The target was an N-acetyltransferase family protein from Pseudomonadota.

Target sequence: MGYAYAGPYRARPVYRWSVEDSIYVAPAAQRRGIGRALLDRLIVEAERGGFRQMIAIIGDSANVGSIELHRAAGFRLVGTFDNVGFKFGRWLDSVLMQRPLGTGATTAP

Starting binder sequence: SRRSVYILRVPRPEDEGADPREVLEEAIRRIRAEGKPVPSVEDFSEEEIAAVARGGFAVSRLRR

The predicted pose of the binder on its target:
């Protein structure tokens, strides 16, 4: 089981040209390439929709697989917020990655 | 537009040995658990659910 999702980065209208992605591939269903295929299709659809930036917020720095998946798809590491989430009895980092879509910031929308 | 903006893609349910509705429901459950906007399964038509079975891709509702 898995999915790729893109939705609003933030609610305020000024951010309407940016989307945030979420990618999930179940451990039992993990196979080489499934996450990348989903992410590649998500990117194409977001570009078709006229969006200009895609943001990934990866819910812990230990999730190397997700970080590498996004890097391979053209995202760059922006930074890490340390210990901003608490779940499973421990503090979790948020890793921030970003890539342009379409013309990015080189043209007005 | 007042509608939430999203794109949702899923792997082909037949490749997972799974029912298309169940695949979509699980994805929606996970996305909703993250507090993100996505319709409930009841908002998808039977044709949309059947399309997931054929192509493994959910409806795109992304609007600017």
């Amino acid at each position: 089981m898995g999915y790729a999702y893109a939705g609003p980065y933030r609610a305020r209208p000024v951010y309407r040209w940016s989307v945030e992605d979420s990618i999930y591939v179940a451990p039992a269903a993990q196979r080489r390439g499934i996450g990348r295929a989903l992410l590649d299709r998500l990117i194409v659809e977001a570009e078709r929709g006229g969006f200009r930036q895609m943001i990934a917020i990866i819910g812990d720095s230990a999730n190397v697989g997700s970080i590498e998946l996004h890097r391979a798809a053209g995202f760059r590491l922006v930074g890490t917020f340390d210990n901003v989430g608490f779940k499973f009895g421990r503090w979790l980092d948020s890793v921030l990655m970003q890539r342009p879509l379409g013309t990015g910031a080189t043209t007005a929308p | 537009s007042r509608r939430s903006v999203y794109i949702l893609r899923v792997p082909r349910p037949e490749d997972e040995g799974a029912d298309p509705r169940e695949v979509l429901e699980e994805a929606i459950r996970r996305i909703r658990a993250e507090g993100k906007p996505v319709p409930s399964v009841e908002d998808f038509s039977e044709e949309e659910i059947a399309a997931v079975a054929r192509g493994g891709f959910a409806v795109s509702r992304l609007r600017r």

All structures and effects on binding described here were computed, not measured, and may be mistaken.

## Step 1: Ile7 and Ala27

The starting binder was the first template, the design against which a variant was compared. Its isoleucine 7 was changed to lysine and alanine 27 to isoleucine. Ile7, in the strand, had grazed target Ala4, while Ala27, in the first helix, lay against target Tyr3.

The variant was predicted to bind far worse and could not be placed confidently on the target. Either the charge on the strand or the added bulk beside Tyr3 might have been responsible.

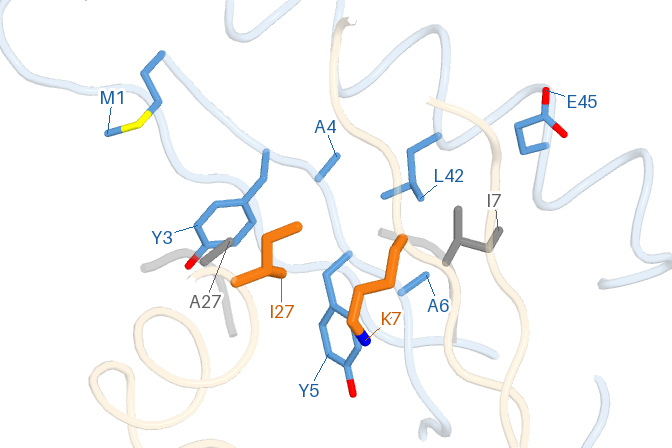
Isoleucine 7 to lysine and alanine 27 to isoleucine near target Tyr3 and Ala4, with old side chains gray, new ones orange and target residues blue. The close-ups each come from a single predicted structure, whose polar contacts are dashed; the text goes by what most predictions agree on, which may be fewer bonds.

## Step 2: Leu8, Arg30 and Glu34

Leucine 8 became asparagine, arginine 30 methionine and glutamate 34 asparagine. Leu8 had lightly touched target Tyr3 and Ala4. On the first helix, Arg30 had rested against target Tyr3 and Tyr24, hydrogen-bonding to the latter, and Glu34 had bonded to target Ser22.

This design ranked lower, with no reliable binding mode. It may have suffered from a less hydrophobic strand, from losing the helix's hydrogen bonds, or both.

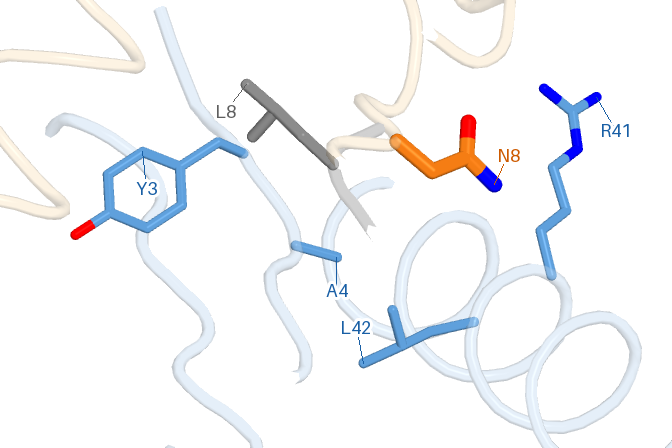
Leucine 8 to asparagine, laid onto the earlier pose, with target Tyr3, Ala4, Arg41 and Leu42.

## Step 3: Arg9, Glu46 and Gly55

The replacements were arginine 9 to valine, glutamate 46 to aspartate and glycine 55 to alanine. Arg9 had brushed target Tyr3 and Leu38; the other two, in the second helix, had no consistent target contact.

The combination was predicted to be beneficial and became the template. Val9 formed a backbone hydrogen bond with target Ala4 and packed against target Leu38, Arg41 and Leu42, while Ala55 just reached Arg41 and Asp46 stayed clear. Valine favors strands and plausibly suited this leucine-rich surface, although its contribution was not isolated.

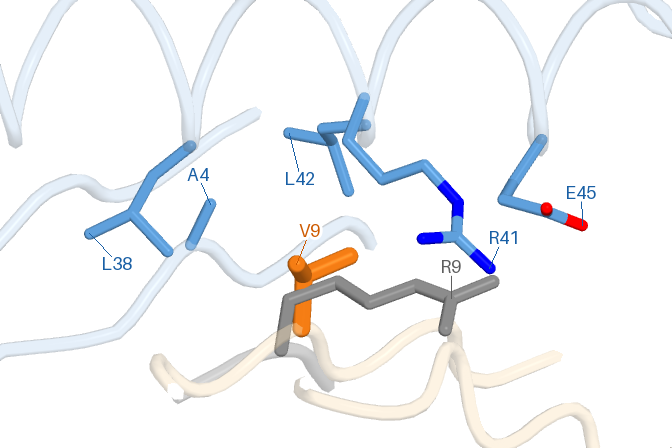
Arginine 9 to valine, with target Ala4, Leu38, Arg41 and Leu42.

## Step 4: Arg12 and Asp19

Arginine 12 was changed to glutamate and aspartate 19 to proline. Neither loop residue had engaged the target steadily.

The variant ranked much lower. The new residues made no steady contacts either, so the interface offered no explanation; charge reversal or proline's rigidity may have disturbed the loop.

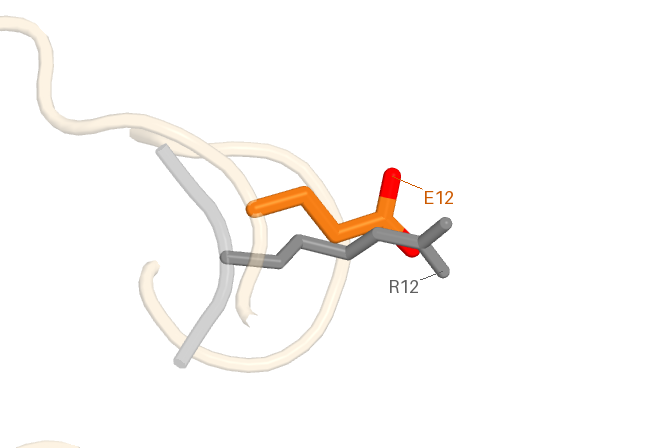
Arginine 12 to glutamate, with no target residue close enough to draw.

## Step 5: Ser4 and Glu14

Serine 4 became arginine and glutamate 14 aspartate, both at loop positions without lasting target contact.

Predicted to bind better, this design became the template. Arg4 lay against target Gly49 and Phe51 and hydrogen-bonded to the Gly49 backbone, whereas Asp14 remained uninvolved. The binder also shifted: Ile7 lost its backbone bond to target Ala6, but Arg3 gained packing with target Pro8 and bonds to the backbone of target Arg10 and Ala11. Leu8 now paired with target Ala4 in place of Val9. The two long arginines probably helped to anchor this new arrangement.

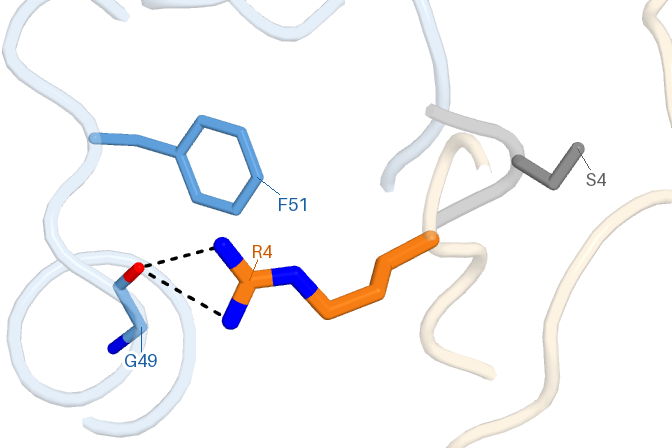
Serine 4 to arginine, with target Gly49 and Phe51.

## Step 6: Arg4 and Tyr6

Arginine 4 was changed to lysine and tyrosine 6 to phenylalanine. Arg4 had held target Gly49 and Phe51; Tyr6 had paired through its backbone with target Ala6 and packed against Ala6, Glu45 and Phe51.

The pair was predicted to be deleterious. In a shifted pose, Lys4 met target Pro8, Phe6 met target Tyr5 and Pro8, and Arg3 lost the contacts gained in step 5. Positive charge alone may not have sufficed at position 4, though removing the tyrosine hydroxyl could also have mattered.

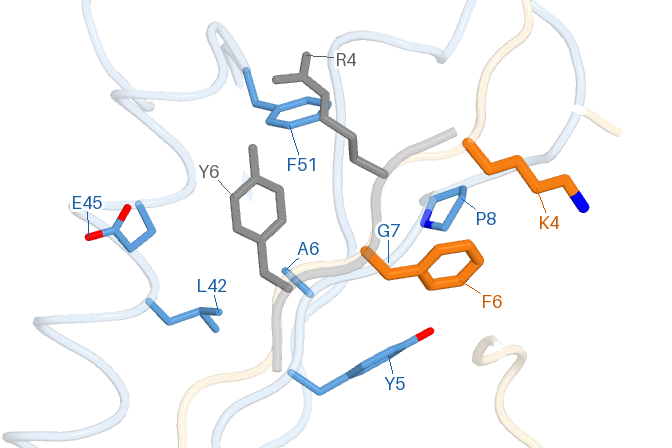
Arginine 4 to lysine and tyrosine 6 to phenylalanine, with target Tyr5, Ala6, Pro8 and Phe51.

## Step 7: Arg4 and Tyr6 again

Tyrosine 6 to phenylalanine was next combined with arginine 4 to leucine, altering the same contacts around target Ala6, Gly49 and Phe51.

This variant also ranked lower. Leu4 packed against target Gly7, Val19 and Phe51 without the Gly49 hydrogen bond, and Phe6 moved to target Tyr5. Hydrophobic packing apparently did not compensate, but Phe6, common to both variants, may have been the cause.

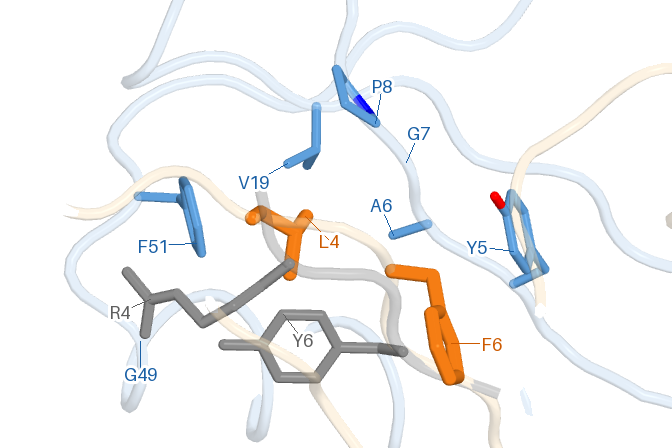
Arginine 4 to leucine and tyrosine 6 to phenylalanine, with target Tyr5, Gly7, Val19 and Phe51.

## Step 8: Val9, Arg30 and Glu34

Valine 9 became threonine, arginine 30 methionine and glutamate 34 asparagine. Val9 now only grazed target Gly2 and Tyr3. Arg30 hydrogen-bonded to target Tyr24, and Glu34 to target Tyr3 and Ser22.

Binding was predicted to be much worse. Met30 packed against both target tyrosines but lacked the hydrogen bond, and Asn34 scarcely reached Ser22. Thr9 paired with target Ala4 as the binder shifted and Arg3 lost its hold. Either the strand's displacement or the helix's lost bonds could have contributed.

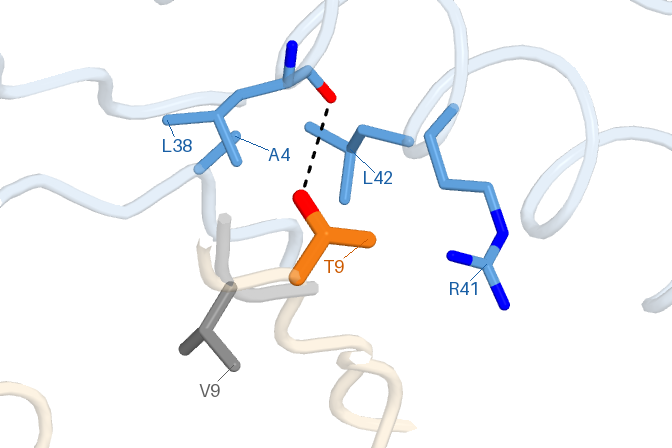
Valine 9 to threonine, with the old binder laid onto the new pose beside target Ala4, Leu38, Arg41 and Leu42.

## Step 9: Ile31 and Phe57

The replacements were isoleucine 31 to alanine and phenylalanine 57 to isoleucine. Ile31 had spanned target Tyr3 and Tyr5, and Phe57, in a loop, had leaned on target Glu45.

Together they were predicted to be highly damaging. Ala31 reached only Tyr3, Ile57 touched target Arg41 as well as Glu45, and the pose moved. Lost packing against Tyr5 was a plausible, though unisolated, cause.

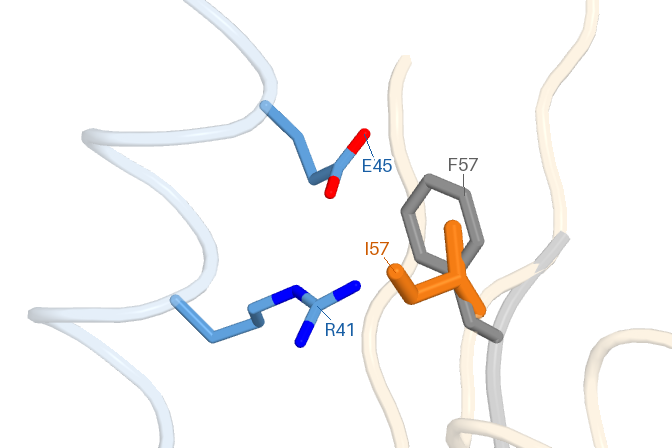
Phenylalanine 57 to isoleucine, with target Arg41 and Glu45.

## Step 10: Ala53

Alanine 53, in the second helix and without steady target contact, was changed to glycine.

The design ranked far lower. Gly53 made no contact either, yet the binder shifted and Arg3 lost its backbone bonds. Glycine tends to destabilize helices, so the effect may have arisen within the binder's fold.

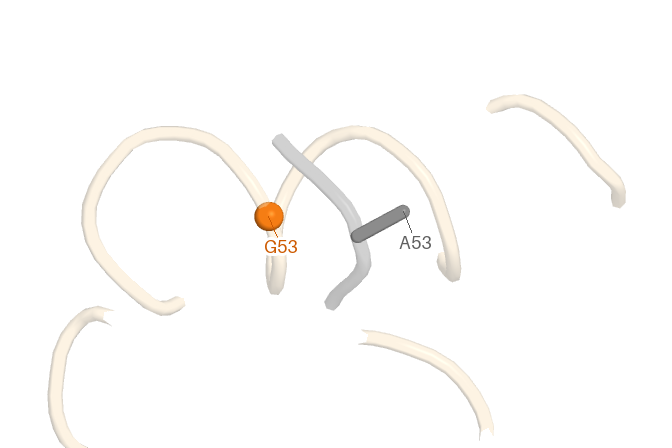
Alanine 53 to glycine, with no target residue in range.

## Step 11: Leu8 and Glu34

Leucine 8 and glutamate 34 each became isoleucine. Leu8 had paired with target Ala4 and packed against target Arg41 and Leu42; Glu34 had bonded to target Tyr3 and Ser22.

The change was predicted to be neutral, and the template was retained. Ile8 barely met target Ala4 and Tyr5, Ile34 barely met Tyr3 and Ser22, and Arg3 lost its bonds. New packing by Val5 on target Phe51 and by Tyr6 on target Tyr5 and Pro8 may have offset these losses.

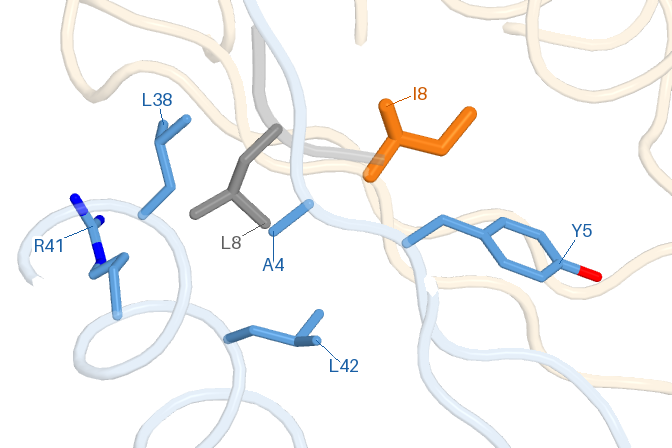
Leucine 8 to isoleucine, with target Ala4, Tyr5, Arg41 and Leu42.

## Step 12: Leu8, Glu26 and Lys36

Leucine 8 was changed to alanine, glutamate 26 to lysine and lysine 36 to arginine. Leu8 had contacted target Ala4, Arg41 and Leu42, and Glu26 target Met1. Lys36 had lain against target Tyr5 and Ser22 and formed a salt bridge with target Glu20.

The variant was predicted to bind much worse, and its placement was uncertain. Alanine may have been too small for the Leu42 surface, but the other replacements could not be excluded.

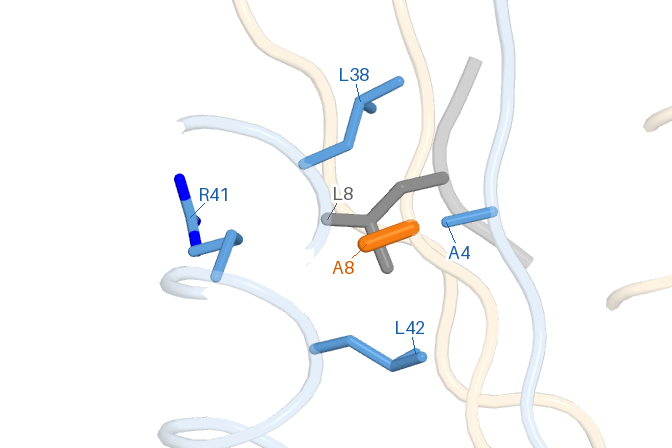
Leucine 8 to alanine, with target Ala4, Leu38, Arg41 and Leu42.

## Step 13: Ser60

Serine 60, a loop residue lacking stable target contact, became proline.

This replacement was predicted to be advantageous and was carried into the template. Pro60 did not engage the target either. It may instead have stiffened the loop carrying Phe57 and Leu62, which did.

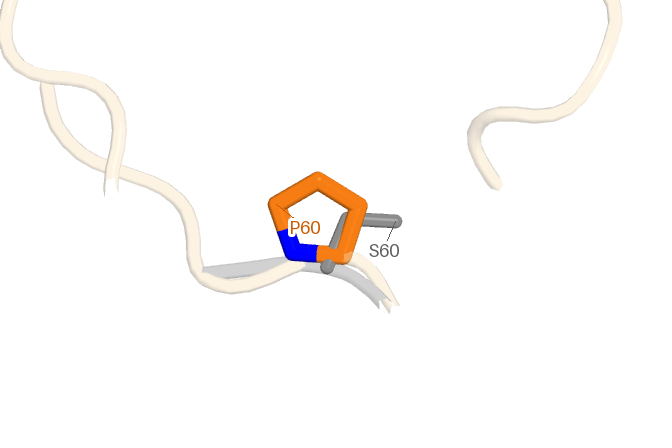
Serine 60 to proline, with no target residue near enough to show.

## Step 14: Val9

Valine 9 to threonine was tested alone. The valine had only skimmed target Gly2 and Tyr3.

The variant ranked far lower. Thr9 hydrogen-bonded to the backbones of target Ala4 and Leu38 and packed against target Arg41 and Leu42, but Arg3 and Arg4 lost their hydrogen bonds. The added hydroxyl may have favored a different strand alignment at a net cost. This replacement could also have accounted for much of the outcome in step 8.

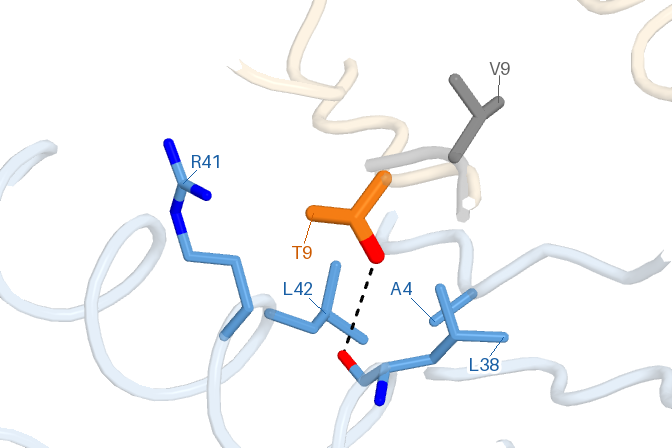
Valine 9 to threonine, with the old binder laid onto the new pose near target Ala4, Leu38, Arg41 and Leu42.

## Step 15: Arg4 and Ile31

Arginine 4 became isoleucine and isoleucine 31 leucine. Arg4 had engaged target Gly49 and Phe51, and Ile31 target Tyr3 and Tyr5.

The pair was predicted to be strongly deleterious. Leu31 kept both tyrosine contacts, whereas Ile4 made no steady contact and Arg3 lost its bonds. Removal of Arg4 therefore seemed the likelier cause.

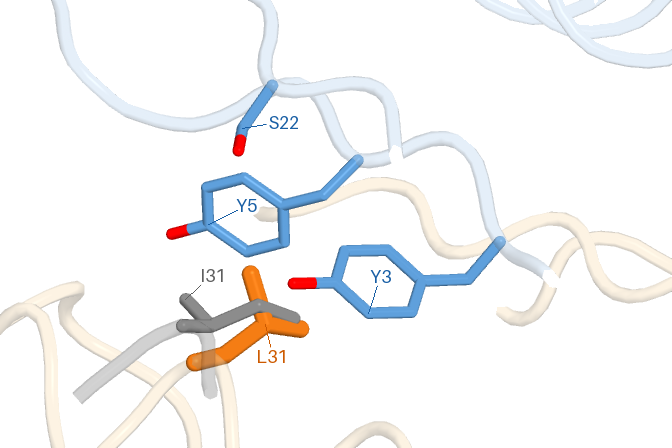
Isoleucine 31 to leucine, with target Tyr3, Tyr5 and Ser22.

## Step 16: Val38 and Leu62

Valine 38 and leucine 62 were each changed to isoleucine. These loop residues had packed against target Tyr5 and Pro8, respectively.

Both were predicted to be tolerated in combination, but offered no clear gain and were not kept. The contacts persisted, suggesting that similar aliphatic side chains served equally well.

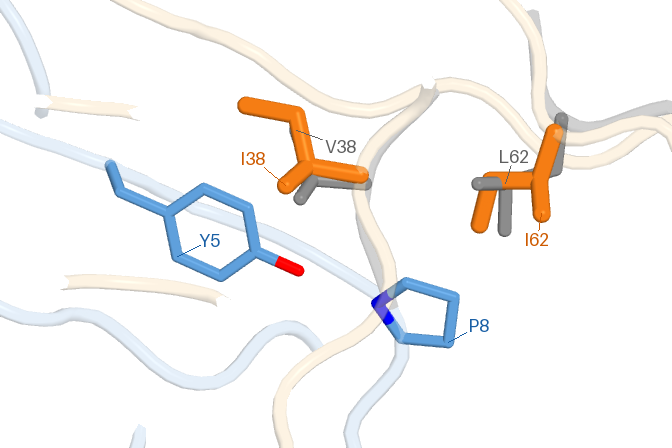
Valine 38 and leucine 62 to isoleucine, with target Tyr5 and Pro8.

## Step 17: Val10, Ala27 and Arg30

Valine 10 became lysine, alanine 27 glycine and arginine 30 tyrosine. Val10 had paired with target Gly2 and touched target Leu38. Ala27 and Arg30 had packed against target Tyr3, with Arg30 also bonding to target Tyr24.

The design ranked much lower and yielded no trustworthy pose. A charge beside Leu38 or disrupted packing around Tyr3 could each have contributed.

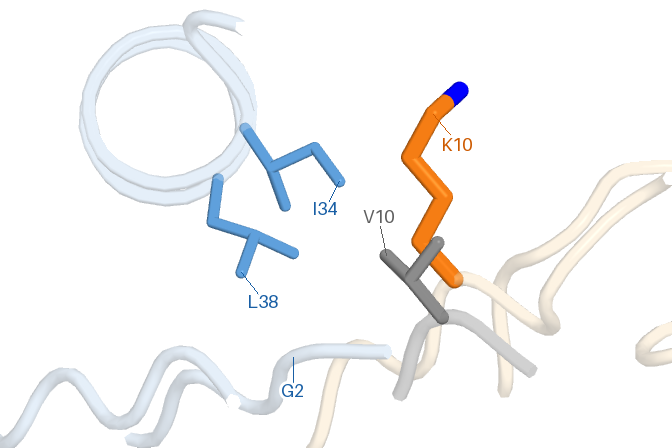
Valine 10 to lysine, with target Gly2, Ile34 and Leu38.

## Step 18: Arg3 and Ile31

The replacements were arginine 3 to valine and isoleucine 31 to methionine. Arg3 had lain against target Pro8 and Arg16 and bonded to the backbone of target Arg10 and Ala11; Ile31 had contacted target Tyr3 and Tyr5.

Far worse binding was predicted, without a dependable model of the complex. Valine's side chain could not supply arginine's hydrogen bonds, although flexible methionine might also have fitted the tyrosines poorly.

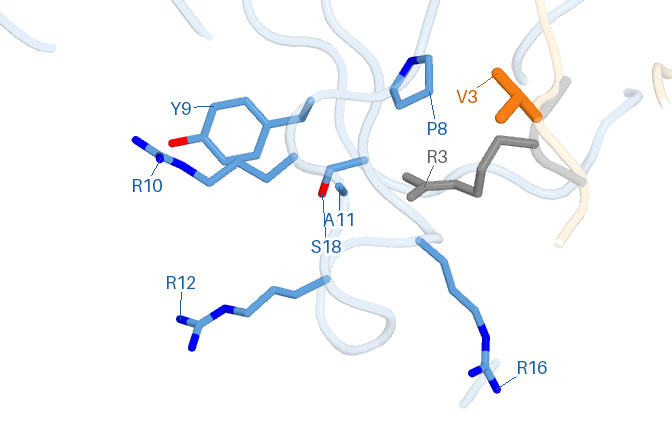
Arginine 3 to valine, with target Pro8, Arg10, Ala11 and Arg16.

## Step 19: Ala27

Alanine 27, resting against target Tyr3, was changed to glycine on its own.

This was predicted to be severely damaging. Gly27 hardly touched Tyr3, the pose shifted and Arg3 lost its bonds. The methyl group probably supported both the packing and the helix, and its removal may also have explained step 17.

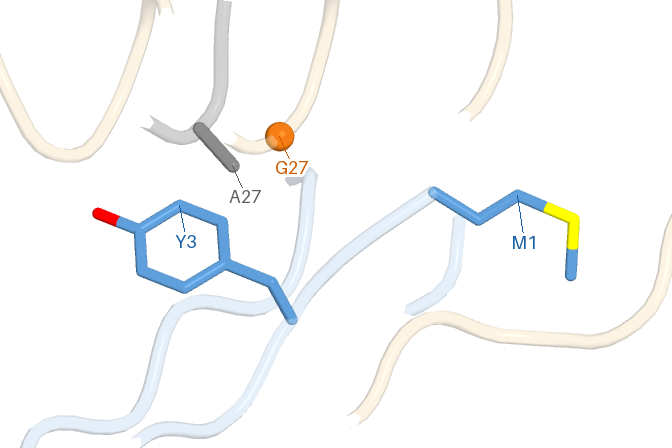
Alanine 27 to glycine, with target Met1 and Tyr3.

## What the predictions favored

The best design came from step 13 and contained Arg4, Val9, Asp14, Asp46, Ala55 and Pro60. It ranked far higher than the starting binder, and its interface was predicted with confidence.

Final binder sequence: SRRRVYILVVPRPDDEGADPREVLEEAIRRIRAEGKPVPSVEDFSDEEIAAVARAGFAVPRLRR

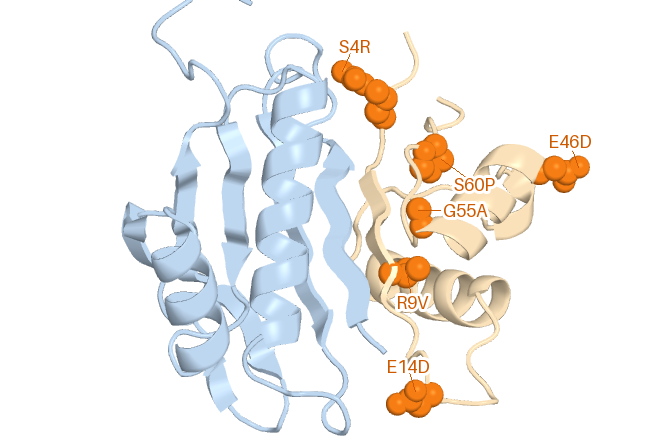
The final complex, with the target pale blue, the binder pale orange and side chains differing from the start as orange spheres.

The predictions favored a binder strand whose Tyr6, Leu8 and Val10 paired with target Ala6, Ala4 and Gly2, with hydrophobic side chains at positions 8 to 10. Ahead of the strand, they favored arginines at positions 3 and 4, able to reach the target backbone at Arg10, Ala11 and Gly49.

Target Tyr3 and Tyr5 were best met by the binder's small Ala27 and branched Ile31, with aliphatic residues at positions 38 and 62 covering target Tyr5 and Pro8. The binder's long polar Arg30, Glu34 and Lys36 complemented target Tyr24, Ser22 and Glu20, although Glu34 appeared replaceable in one combination. Away from the target, proline was preferred at position 60.

The clearest things to avoid, each tested alone, were threonine at binder position 9 and glycine at helical positions 27 and 53. Lysine in the strand and loss of Arg3 or Arg4 were also disfavored, though only in combination with other replacements.